The target is human ENPP4: LPPKLLLVSFDGFRADYLKNYEFPHLQNFIKEGVLVEHVKNVFITKTFPNHYSIVTGLYEESHGIVANSMYDAVTKKHFSDSNDKDPFWWNEAVPIWVTNQLQENRSSAAAMWPGTDVPIHDTISSYFMNYNSSVSFEERLNNITMWLNNSNPPVTFATLYWEEPDASGHKYGPEDKENMSRVLKKIDDLIGDLVQRLKMLGLWENLNVIITSDHGMTQCSQDRLINLDSCIDHSYYTLIDLSPVAAILPKINRTEVYNKLKNCSPHMNVYLKEDIPNRFYYQHNDRIQPIILVADEGWTIVLNESSQKLGDHGYDNSLPSMHPFLAAHGPAFHKGYKHSTINIVDIYPMMCHILGLKPHPNNGTFGHTKCLLVDQWCI

The starting nanobody, numbered sequentially along its chain: EVQLVESGGGVVQPGRSLRLSCAASGFTFSRYAMHWVRQAPGKGLEWIGNIYHSGSTYYNPSLKSLVTISRDDSTNTLYLQMNSLRAEDTAIYYCARDFWGEARTSFFDYWGKGTLVTVSS

All structures and binding effects described here are computed predictions, and none has been measured.

## Round 1

N50Y+F99Y alters binder Asn50, which hydrogen-bonds to target Ser82, and Phe99, which rests against target Lys309. The pair is computed to be unfavorable and is dropped. Tyr99 keeps the lysine contact. Tyr50 bonds to target Ser80, while binder Tyr52 and Ser54 lose their hydrogen bonds, suggesting that the larger ring disturbs its CDR2 neighbors.

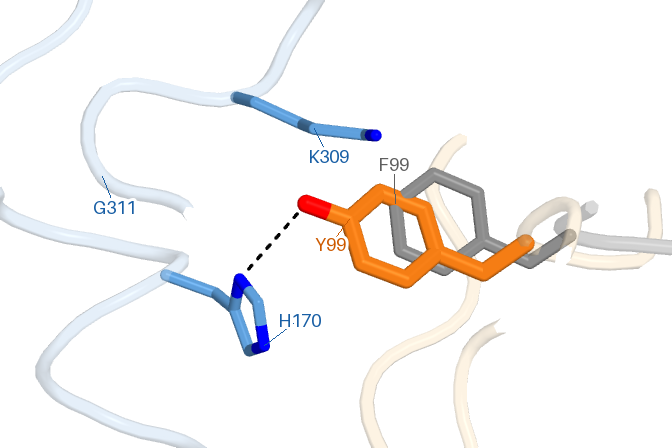
F99Y (old side chain gray, new orange) with target His170, Lys309 and Gly311 (blue). Here and below, any dashes link polar atoms that lie close in one sampled model; the text goes by what most predictions agree on, which may be fewer bonds.

## Round 2

F99Y+S106A combines the same mutation beside target Lys309 with one at binder Ser106, which has no stable target contact. The computed effect is slightly unfavorable, so the starting design stands. Contacts at both positions are unchanged, but binder Trp100 loses touch with target Asp241, perhaps through a small shift of CDR3.

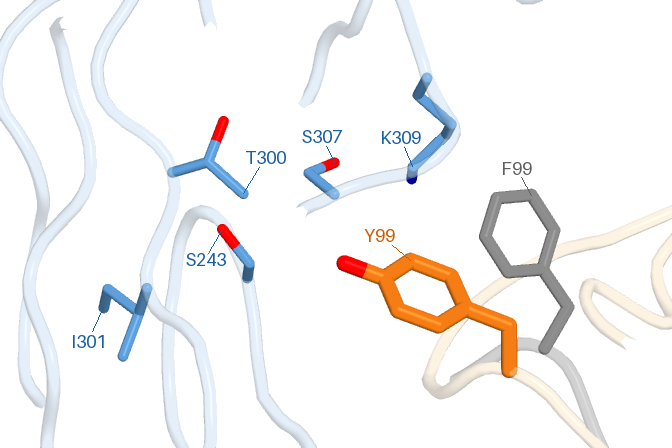
F99Y with target Ser243, Thr300, Ile301, Ser307 and Lys309.

## Round 3

N50Q+F99Y again changes the binder's partners for target Ser82 and Lys309. It is computed to be slightly unfavorable and is set aside. Both interactions survive and binder Tyr32 gains a hydrogen bond to target Glu305, so the contacts do not explain the decline.

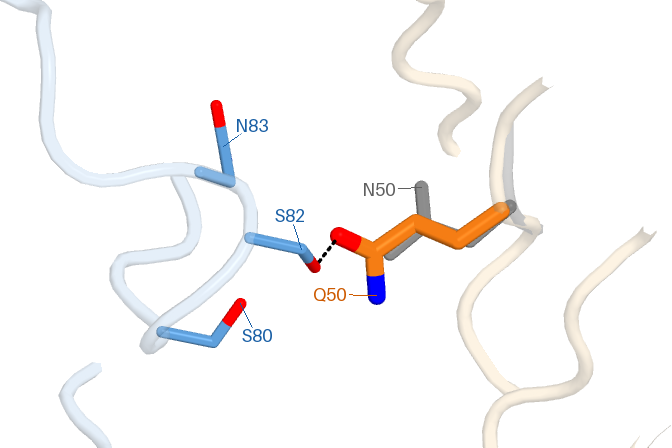
N50Q with target Ser80, Ser82 and Asn83.

## Round 4

F99Y+E102Q pairs the tyrosine mutation with one at binder Glu102. This glutamate forms salt bridges with target Lys46 and Lys309 and a hydrogen bond with His170, but lies near the target's like-charged Asp166 and Asp312.

Computed to be slightly favorable, this becomes the best design so far. Gln102 only grazes the target, Tyr99 adds contact with target Leu242, and binder Trp100 bonds to the backbone of target Leu239. Relief of repulsion may offset the lost salt bridges, although neither mutation is isolated.

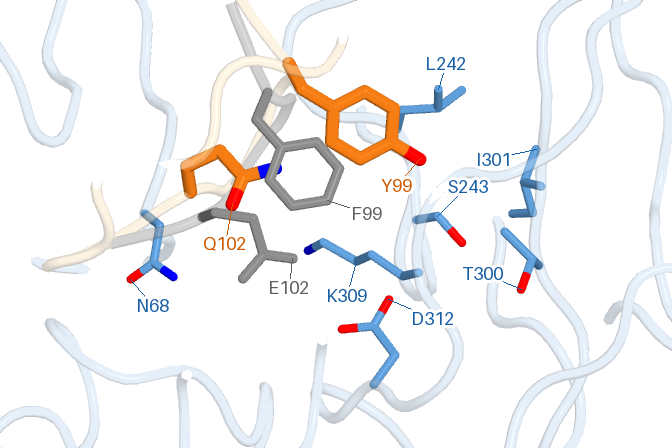
F99Y+E102Q with target residues including Asn68, Leu242, Lys309 and Asp312.

## Round 5

R31K+Q102E returns the loosely engaged Gln102 to glutamate and replaces binder Arg31, which bridges to target Asp229 and contacts His234, Tyr237 and Leu303. The result is computed to be unfavorable and is discarded. Glu102 regains its bridge to target Lys309, but Lys31 makes none to Asp229, possibly because lysine lacks arginine's reach.

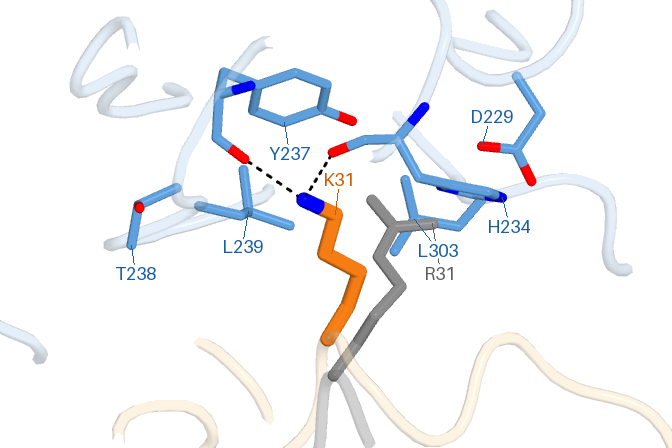
R31K with target residues including Asp229, His234, Tyr237 and Leu303.

## Round 6

A33D+Q102E places acids at binder Ala33, which has no persistent target partner, and at Gln102. This is computed to be strongly unfavorable and is rejected. Asp33 finds no partner either, and Glu102 sits near target Asp166 and Asp312 without a salt bridge. Uncompensated negative charge is a plausible cause.

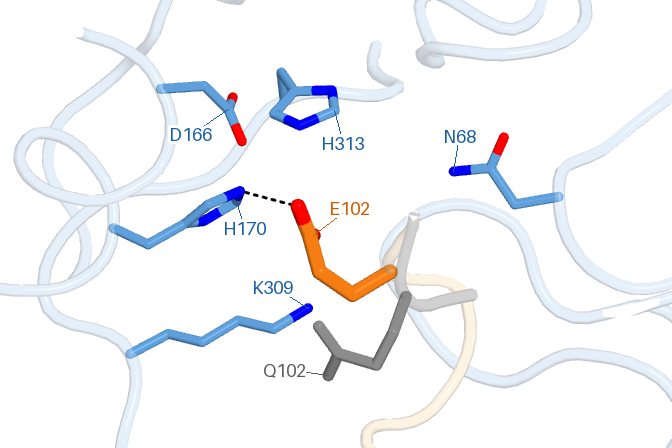
Q102E with target Asn68, Asp166, His170, Lys309 and His313.

## Round 7

A33S+Q102E changes the same two residues, with a neutral serine at 33. The computed effect is unfavorable, leaving the round 4 design in place. Ser33 makes no lasting contact, while Glu102 bridges to target Lys309. The milder penalty suggests that position 33 tolerates a hydroxyl better than a carboxylate.

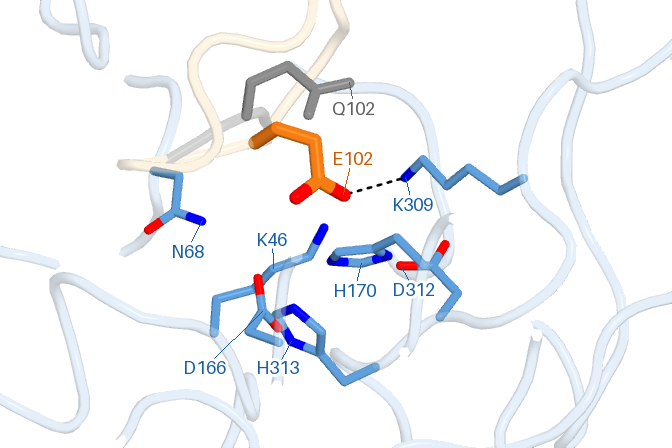
Q102E with target residues including His170, Lys309 and Asp312.

## Round 8

Y32S+H35N+N50S+Y58N+W100Y replaces three lightly engaged binder residues along with Tyr58, which lies against target His78 and Asn83, and Trp100, which covers target Leu239 to Leu242 and Leu303. The set is computed to be strongly unfavorable and is abandoned. No reliable binding pose emerges. Shrinking several aromatic side chains probably removes too much packing surface, but no single mutation can be blamed.

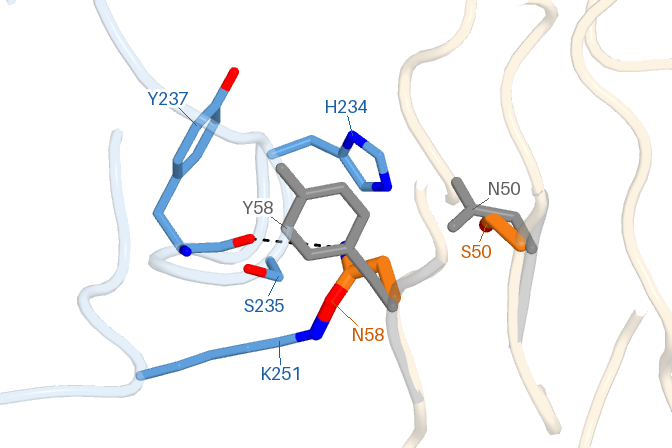
N50S+Y58N, with the old binder overlaid on the new pose, and target His234, Ser235, Tyr237 and Lys251.

## Round 9

In S30H+S54T+G55D+D98H+Q102E, the only replaced residue with a firm contact is Ser54, hydrogen-bonded to target His78. The combination is computed to be favorable and becomes the best design so far.

His30 meets target His234, Thr54 keeps the hydrogen bond while packing against target Tyr71 and His78, and Glu102 bridges to target Lys309. His98 brushes the surface and Asp55 stays free. Binder Asn50 and Tyr52 gain hydrogen bonds to target Asn83. A better-seated CDR2 may contribute, though the credit cannot be divided.

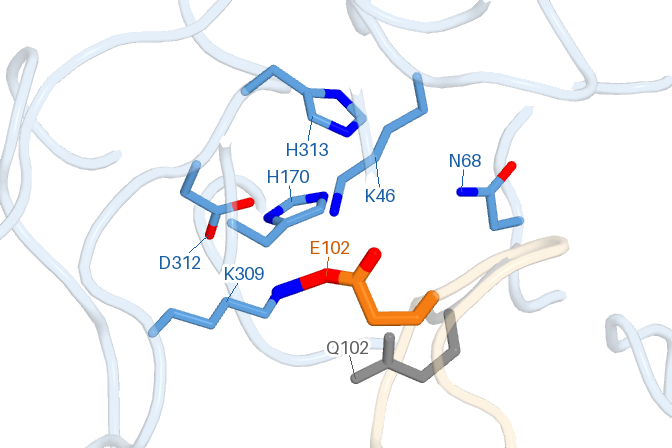
Q102E with target residues including Lys46, His170, Lys309 and Asp312.

## Round 10

H30S+H53P removes two binder histidines, one against target His234 and the other bonded to the backbone of target Leu239. The change is computed to be neutral and is not retained. Both contacts vanish, while binder Trp47 and Trp100 regain packing. These histidine contacts seem dispensable or readily compensated.

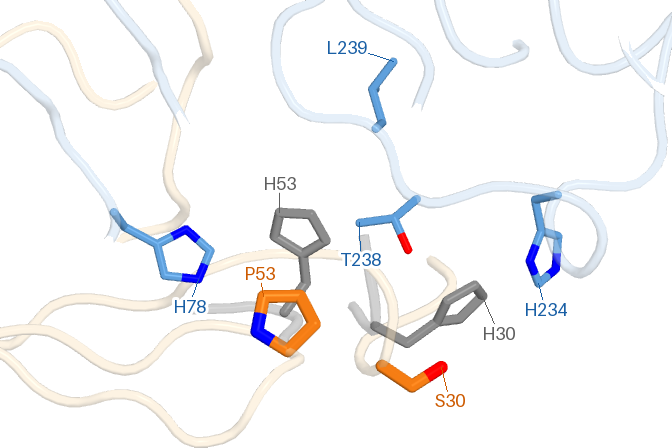
H30S+H53P with target His78, His234, Thr238 and Leu239.

## Round 11

T54L+E102D+F107Y+Y110H alters residues touching, respectively, target Tyr71 and His78, His170 and Lys309, Asp81, and Gln308. With a neutral computed effect, the round 9 design stays. Leu54 trades target His78 for Thr238, Asp102 bridges to target Lys46 instead, Tyr107 adds target Ser82, and His110 disengages. Gains and losses apparently cancel.

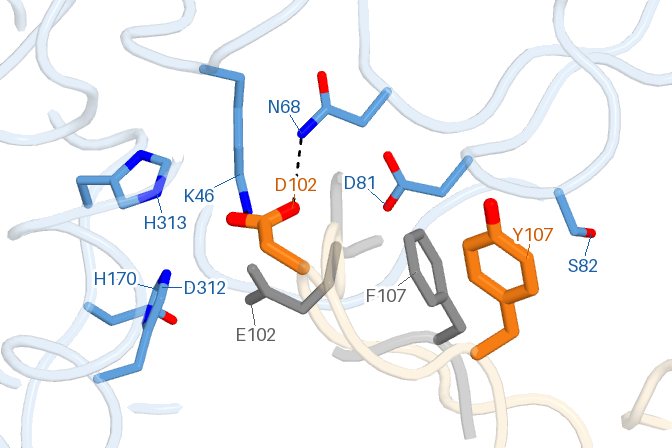
E102D+F107Y with target residues including Lys46, Asp81, Ser82 and His313.

## Round 12

T28K+H30S+T54D+Y99I+F107A changes the unengaged binder Thr28 and residues touching target His234, Tyr71 and His78, Lys309, and Asp81. It is computed to be favorable and is carried forward. Asp54 keeps the hydrogen bond to target His78 and binder Trp47 returns to target Ser82, but the other new residues make no stable contact. The contacts offer little explanation, although they suggest that rings at 99 and 107 are unnecessary.

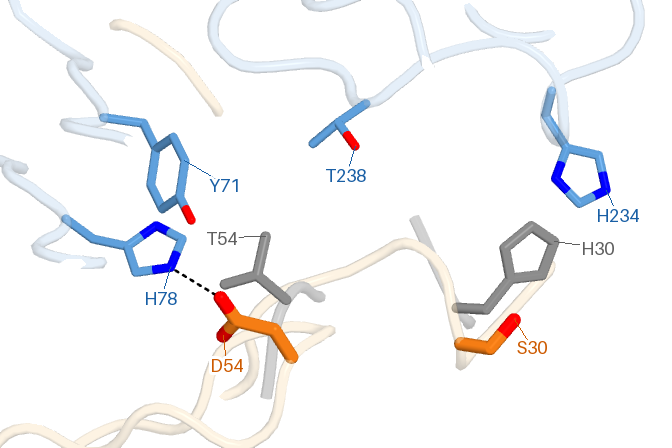
H30S+T54D with target Tyr71, His78, His234 and Thr238.

## Round 13

K28T+H98E replaces binder Lys28, which has no regular partner, and His98, which skims target Ser80. The pair is computed to be slightly unfavorable and is dropped. Both new residues make only marginal contact, and binder Asn50 loses its bond to target Asn83. That loss, or greater negative charge near an acid-rich site, may be responsible.

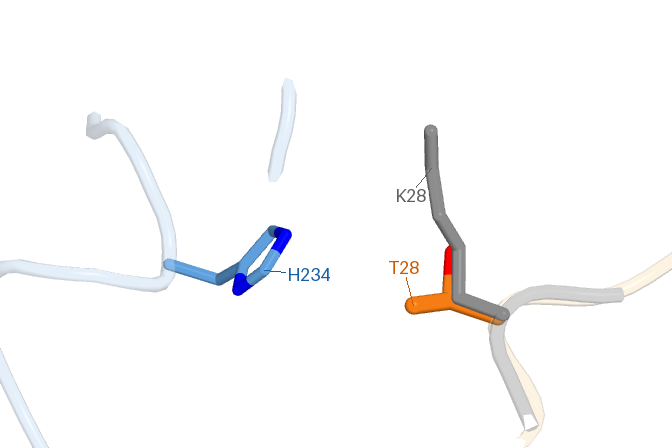
K28T with target His234.

## Round 14

E102F removes the binder carboxylate that bridges to target Lys309 and lies near target Asp312. This single mutation is computed to be neutral and is not adopted. Phe102 lies against target His170 and Lys309, suggesting that packing and reduced repulsion can replace the salt bridge.

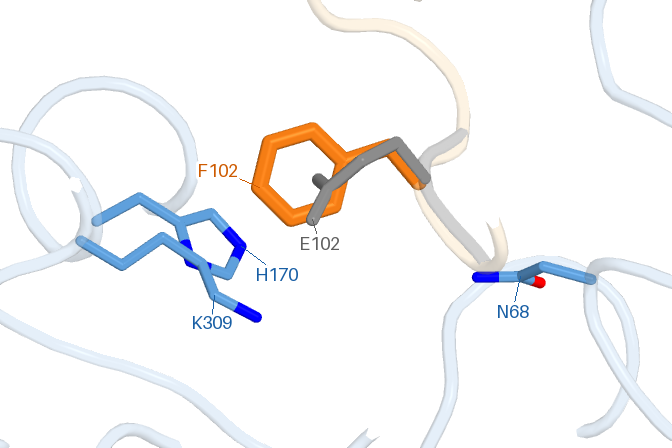
E102F with target Asn68, His170 and Lys309.

## The resulting design

The best design overall comes from round 12 and is predicted to be far more favorable than the start: EVQLVESGGGVVQPGRSLRLSCAASGFKFSRYAMHWVRQAPGKGLEWIGNIYHDDSTYYNPSLKSLVTISRDDSTNTLYLQMNSLRAEDTAIYYCARHIWGEARTSAFDYWGKGTLVTVSS

Its net mutations are T28K+S54D+G55D+D98H+F99I+F107A.

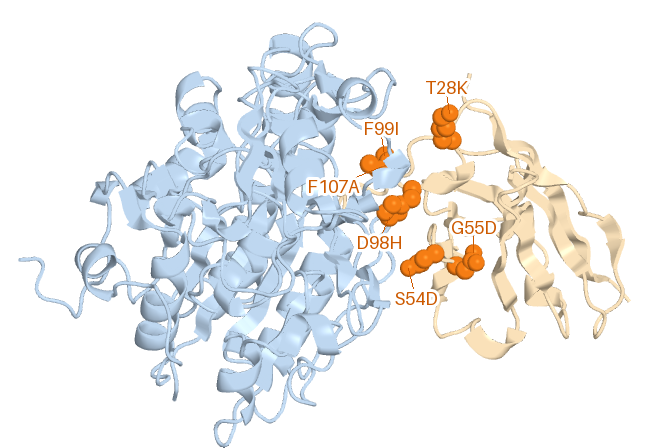
The final complex, with the target pale blue, the binder pale orange and side chains that differ from the start as orange spheres.

The predictions favor keeping a CDR3 core in which a large aromatic, Trp100, covers target Leu239, Leu242 and Leu303. The small Gly101 and Ala103 fit beside target Lys46 to Phe48 and Asn68, while binder Arg104 pairs with target Asp81 and Asp84 amid aromatic rings. Around this core, binder Arg31 reaches target Asp229, and binder Arg97 reaches target Glu305. In CDR2, compact polar residues at 50 and 54 and tyrosines at 52 and 58 engage target His78 to Asn83. These roles rest on modelled contacts and combined mutations, as none was tested alone.

Binder position 102 appears permissive, accepting acidic, amide or aromatic side chains, and positions 99 and 107 need no ring. The predictions disfavor combinations that put lysine at 31, a polar or especially an acidic residue at 33, or a bulky one at 50, as well as those that shrink several interface aromatics at once.